# Side-chain replacements in a nanobody designed against a Pontibacter STAS/SEC14 protein

The target was a STAS/SEC14 domain-containing protein from Pontibacter.

Target sequence: MKLHSDGLCELEYDAATDILTARWLQSKTSTLAELSYTMQVLLDTIRNYDIKRLLIDAHEDVEGVSDVEYVDLNVEFAKKLVQTRLQKIARLGNPNHNRENFIEALAEDLLAQPTTLVAFQNFTDERSAIQWLLHD

Starting nanobody, numbered sequentially along the chain: QVKLQQSGGGLVQPGGSLRLSCAASESIFSVYFVGWYRQAPGNQRELVATILNTGKKFYADSVKGRFTISRDNAKNTVYLQMNNLEPGDTAVYYCNLFRWNLNGEAARYWGQGTQVTVSS

Folding the sequences together gives this model.
Amino acid sequence: MKLHSDGLCELEYDAATDILTARWLQSKTSTLAELSYTMQVLLDTIRNYDIKRLLIDAHEDVEGVSDVEYVDLNVEFAKKLVQTRLQKIARLGNPNHNRENFIEALAEDLLAQPTTLVAFQNFTDERSAIQWLLHD
Amino acid sequence: QVKLQQSGGGLVQPGGSLRLSCAASESIFSVYFVGWYRQAPGNQRELVATILNTGKKFYADSVKGRFTISRDNAKNTVYLQMNNLEPGDTAVYYCNLFRWNLNGEAARYWGQGTQVTVSS
Repeated sequence: MKLHSDGLCELEYDAATDILTARWLQSKTSTLAELSYTMQVLLDTIRNYDIKRLLIDAHEDVEGVSDVEYVDLNVEFAKKLVQTRLQKIARLGNPNHNRENFIEALAEDLLAQPTTLVAFQNFTDERSAIQWLLHD
Repeated sequence: QVKLQQSGGGLVQPGGSLRLSCAASESIFSVYFVGWYRQAPGNQRELVATILNTGKKFYADSVKGRFTISRDNAKNTVYLQMNNLEPGDTAVYYCNLFRWNLNGEAARYWGQGTQVTVSS
């Protein structure tokens, strides 16, 4: 069931698996304000539907924001995510993009804290990510 | 407020080496991760290398195997060792301290910048 589509991101929910998929679309001219808005829509969706399993498909490169802006945006997003009832987050990144490699490492560091109740893992293959989300 | 003082840099021939330093005015242990960014004329500031607060290191693909980030916690200093320099490494280099936690405000601090020029 598609819950949101805005040209930057599509949100699709599978009630059978309780997986929300957030797919970033090809974005060549995104502004910081546009990305911030779409990330807030994702957070609101997670809260409103009490989502437990999130798949972030981030294999498309995000342009129009600096590396500094992108890091700060992702840090603030992670802080808000851990304030939800999420249990697992799987991320599909693009290993050919320098910025995405850093965001992967940053997310691992941010979410590895002993008090964090959210499990996080990076993947390059969607099937493996879904299998991990469904198992422990 | 943390202040950052950079040193090092300069003009070097292709294949040469430089070591950049960034000294912090306060202890940077456990609550900050550190990075080096660079900005060439006409470009935006890009991430070059970072050490996360767990000690994990990351390098941009363009510098992997040639650059090494390290820190000396006793001196509150971060280093970037740059080997086998290429003309494409010419830029102003900035050190960056970034603090975050899940329940607090993020804080970011920049050094003043250090010019690195690789030219024959």

All structures and binding effects described here were computed, not measured.

## F58S

The starting design served as the reference. Its CDR2 residue F58, which lay against target N101 and F102, was replaced with serine. Predicted affinity decreased sharply. No reliable binding pose emerged, possibly because serine was too small to cover target F102.

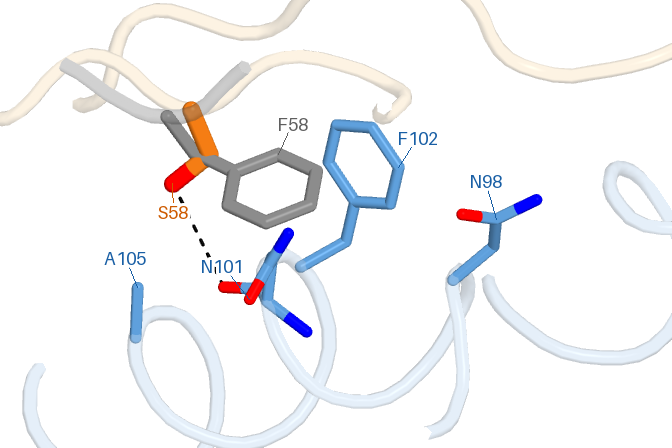
F58S near target N101 and F102, with the old side chain in gray, the new one in orange and target residues in blue. The close-ups each come from a single predicted structure, whose polar contacts are dashed; some don't hold up in repeat predictions, and the text doesn't count them.

## W100Q, N101W and G104Y

In the binder's CDR3, W100 contacted target V75, K79 and L110, N101 grazed K79, and G104 made a backbone hydrogen bond to K79. Replacing all three was strongly disfavored by the calculation. The variant could not be placed confidently. Loss of the W100 ring or crowding near K79 could have been responsible.

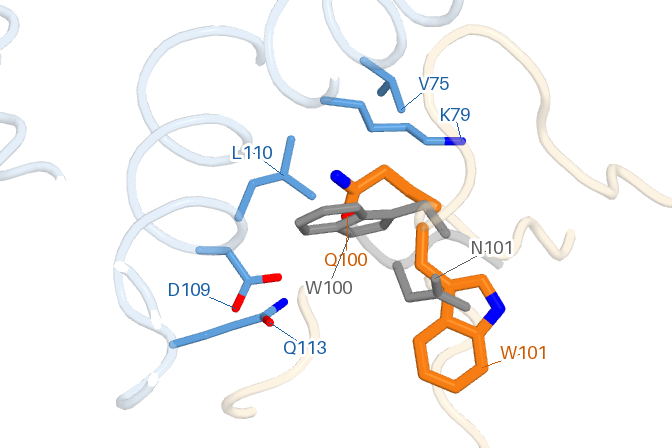
W100Q and N101W laid onto the reference pose, near target V75, K79 and L110.

## T54I, L102W and E105K

Before replacement, binder T54 in CDR2 hydrogen-bonded to target D109, while in CDR3, L102 touched K79 and V82 and E105 brushed K79. The variant greatly underperformed in silico, and its pose was uncertain. Isoleucine lacks threonine's hydroxyl, and lysine might repel K79, but neither effect was isolated.

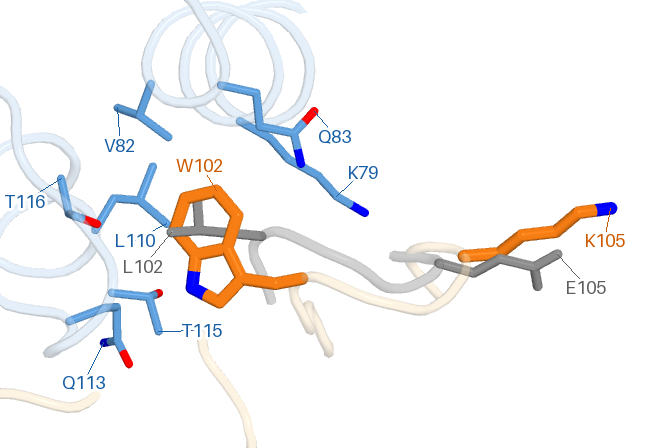
L102W and E105K near target K79, V82 and Q83.

## L102Y and R108K

This variant replaced binder L102, beside target K79 and V82, and CDR3 residue R108, which contacted V68 and formed a salt bridge with D72. Predicted affinity was lower, with no dependable pose. Lysine kept the charge, so arginine's reach or tyrosine's added bulk may have mattered.

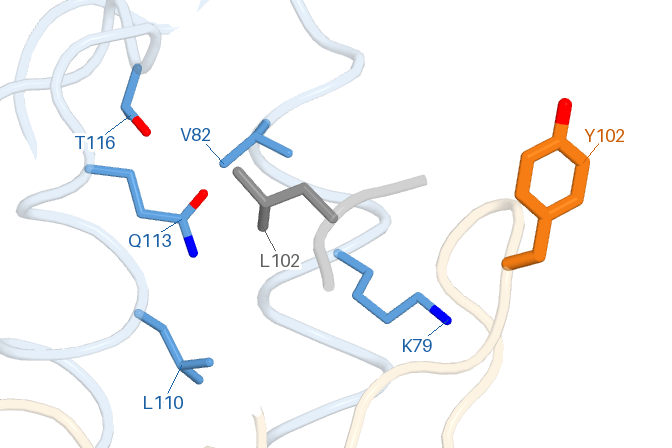
L102Y laid onto the reference pose, near target K79 and V82.

## F58N, W100F and R108F

In the reference, binder F58 met target N101 and F102, W100 met V75, K79 and L110, and R108 met V68 and D72. Their joint replacement was computed to be highly unfavorable. No pose was well defined. Phenylalanine could not preserve the D72 salt bridge, one of several plausible costs.

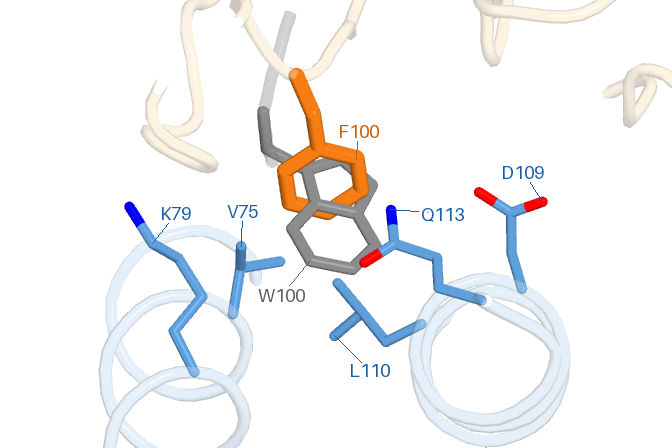
W100F near target V75, K79 and L110.

## F58T and E105S

Binder F58, against target N101 and F102, was replaced along with E105, at the fringe of K79. Predicted affinity was essentially unchanged, and the reference was kept. T58 still contacted F102, S105 had no persistent partner, and binder L47 gained packing against D67. Threonine's methyl group may have supplied nonpolar contact that serine at 58 lacked.

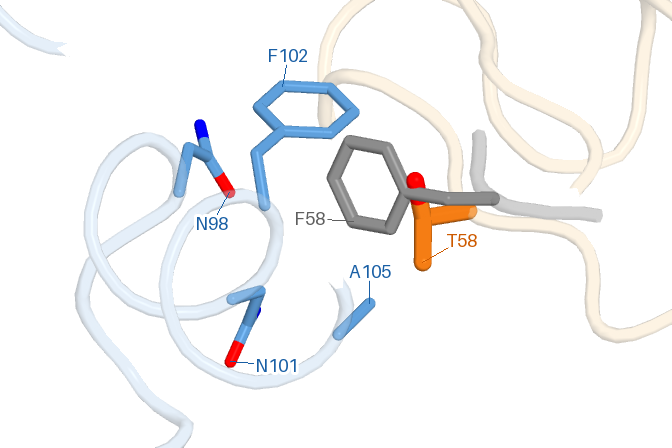
F58T near target N101 and F102.

## L52T

CDR2 residue L52, which rested on target A105, L106 and D109, became threonine. The variant underperformed in silico and lacked a reliable pose. The shorter, more polar side chain probably covered this helical patch less well.

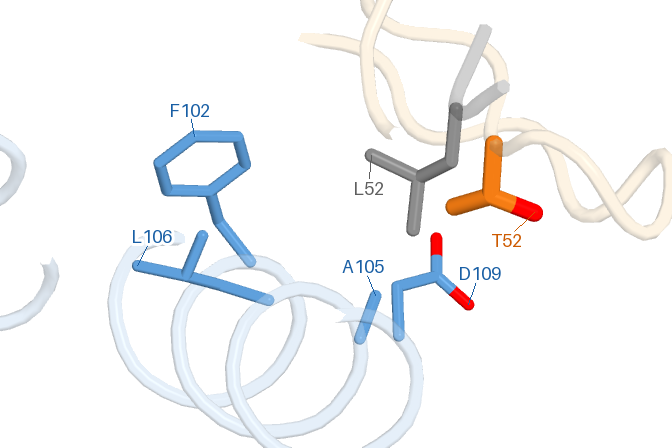
L52T near target A105, L106 and D109.

## Y32L

Leucine replaced CDR1 residue Y32, which had no consistent target contact. Predicted affinity increased, and this variant became the reference. L32 reached target L110, while binder F33 gained contact with V71 and L47 with D67, although binder K56 lost its salt bridge to E108. Leucine probably fitted the nonpolar surface at L110 better than tyrosine did.

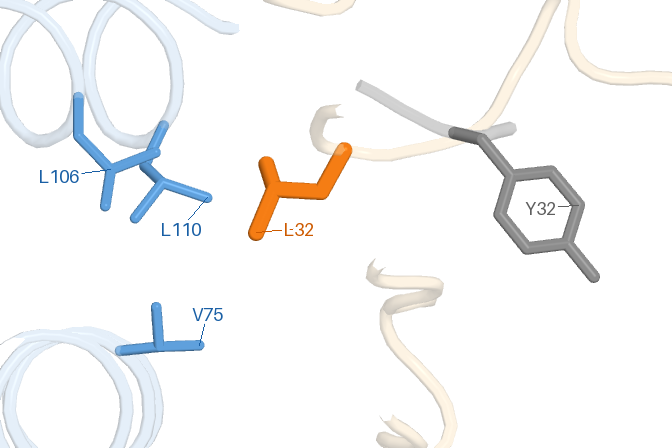
Y32L near target V75, L106 and L110.

## T50G, L102E and G104A

CDR2 residue T50 touched target F102, binder L102 now had no stable partner, and G104 made its backbone hydrogen bond to K79. The replacements were computed to be roughly neutral and were not retained. None of the new residues held a target contact, and binder L32, F33 and Q44 lost packing. Gains between binder T54, K56 and D61 and target D109, E108 and H97, respectively, may have compensated.

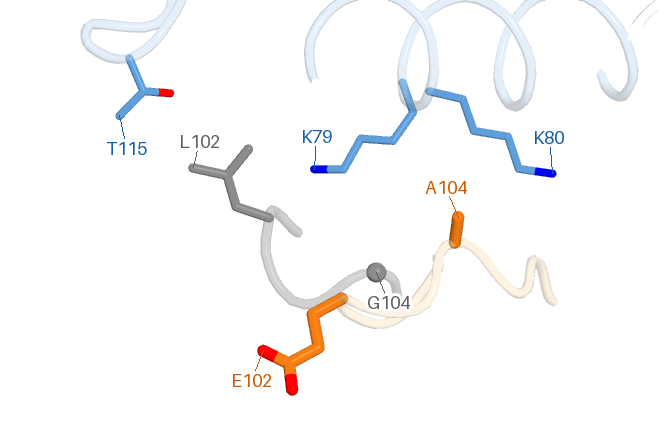
G104A and L102E near target K79, K80 and T115.

## F58G and G104N

These replacements affected binder F58, against target N101 and F102, and G104, hydrogen-bonded to K79. Predicted affinity was far lower, and the binding mode was unresolved. Removing the side chain at 58 plausibly left F102 uncovered, though G104N may also have contributed.

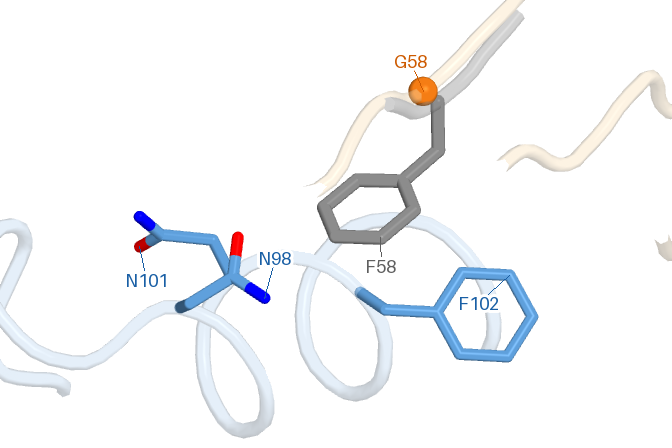
F58G laid onto the reference pose, near target N98, N101 and F102.

## L52T, F58N and F98Y

Binder L52 contacted target F102, A105, L106 and D109, F58 contacted N101 and F102, and CDR3 residue F98 contacted V75. The variant outperformed the reference in silico, and all three replacements were carried forward.

Y98 kept V75, added V71 and D72, and hydrogen-bonded to D72. T52 retained A105 and D109, and N58 retained F102. Elsewhere in the binder, N53 gained a backbone hydrogen bond to D109, K56 recovered its E108 salt bridge, and F33 lost contact with F102. Tyrosine's hydroxyl suits a carboxylate and may have offset L52T, previously unfavorable alone, but F98Y was not tested separately.

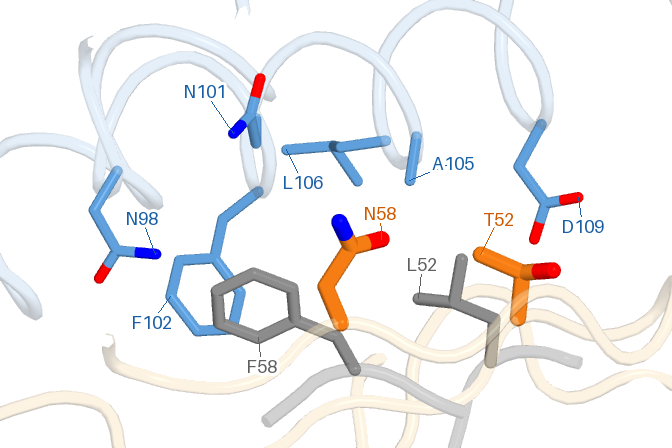
L52T and F58N near target F102, A105 and D109.

## Y98N

Asparagine replaced binder Y98, which lay across target V71, D72 and V75 and hydrogen-bonded to D72. The change was heavily disfavored by the calculation, leaving no trustworthy pose. Asparagine was probably too short and polar to cover the valines while reaching D72.

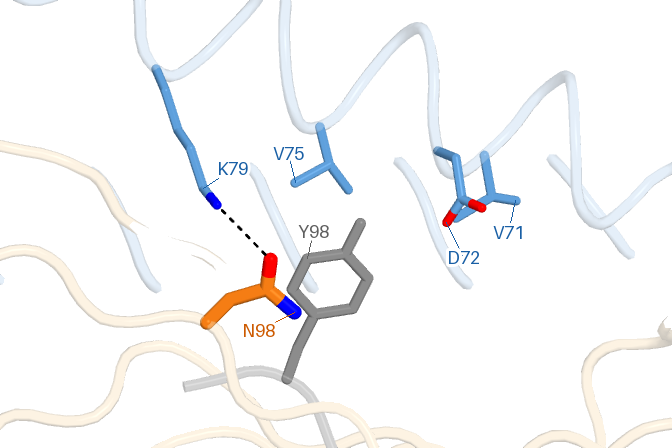
Y98N near target V71, D72 and V75.

## N53S and N58T

In CDR2, N53 made a backbone hydrogen bond to target D109, and N58 touched F102. Replacing both was computed to be favorable, and the variant became the reference. S53 kept the backbone bond and added another hydrogen bond to D109, while T58 contacted both N101 and F102. Either small hydroxyl-bearing residue could have improved the fit along this helix.

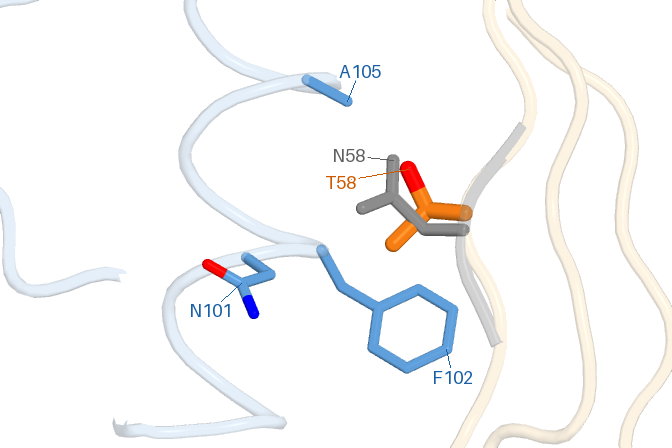
N58T near target N101, F102 and A105.

## T50I, K56R and Y59F

Within CDR2, T50 touched target F102, K56 touched A105 and paired with E108, and Y59 skimmed N98 and F102. The variant performed like the reference in silico and was set aside. I50 added L106, R56 preserved lysine's contacts, and F59 made a backbone hydrogen bond to target N101. Binder F33 gained V71, and T52 and T54 gained hydrogen bonds to D109. These gains were perhaps cancelled as binder D61 lost target N98 and W100 lost L110.

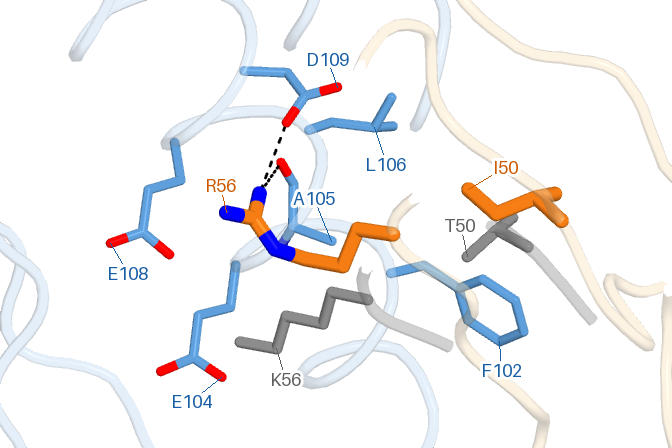
K56R and T50I near target F102, L106 and E108.

## Y59A

Binder Y59, only marginally in contact with target N98 and F102, became alanine. Predicted affinity stayed about the same, and the reference stood. A59 was equally peripheral, suggesting that the ring contributed little.

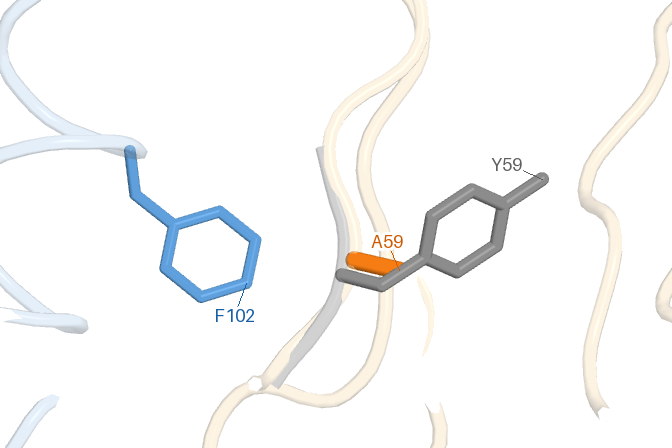
Y59A near target F102.

## R99D and A106S

In CDR3, R99 had no lasting target contact, and A106 grazed target V75. With both replaced, predicted affinity decreased greatly. S106 hydrogen-bonded to E76 and binder N101 gained a backbone hydrogen bond to K79, while T50 lost F102. These contacts did not explain so large a decrease. The charge reversal at 99 might have disturbed the loop or been repelled by the acidic target.

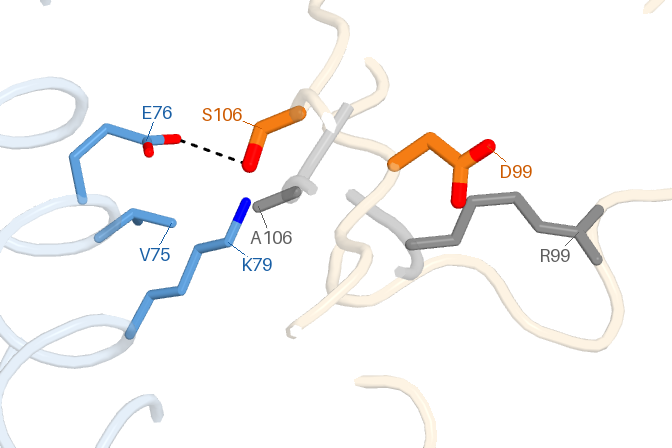
A106S and R99D near target V75, E76 and K79.

## Y32L, L52T, N53S, F58T and F98Y combined

The best design carried these five replacements. Its interface was modelled with confidence, and its predicted affinity was far higher than that of the starting nanobody.

Final sequence: QVKLQQSGGGLVQPGGSLRLSCAASESIFSVLFVGWYRQAPGNQRELVATITSTGKKTYADSVKGRFTISRDNAKNTVYLQMNNLEPGDTAVYYCNLYRWNLNGEAARYWGQGTQVTVSS

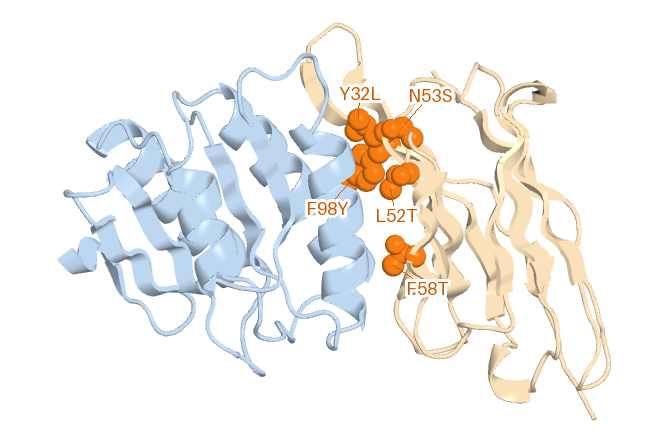
The final complex, with the target in pale blue, the binder in pale orange and side chains that differ from the start as orange spheres.

The predictions favored a binder that covered the target's nonpolar helical surface and bonded to the neighboring acidic residues. Tyrosine at binder position 98 did both, at V75 and D72. Binder L32 and W100 covered L110, F33 covered L106, and framework Y37 and W110 covered V68, while L47, T50 and T58 surrounded F102. The target's D109, E108 and D72 were met by a small hydrogen-bond donor at 53, lysine or arginine at 56, and arginine at 108. Position 58 accepted phenylalanine, threonine or, in one combination, asparagine, and position 59 needed no ring.

The calculations argued against serine at 58, asparagine at 98, and L52T on its own. Less certainly, because they came only in combinations, they also disfavored glycine at 58, large residues at 102 or 104, and replacement of R99, W100 or R108.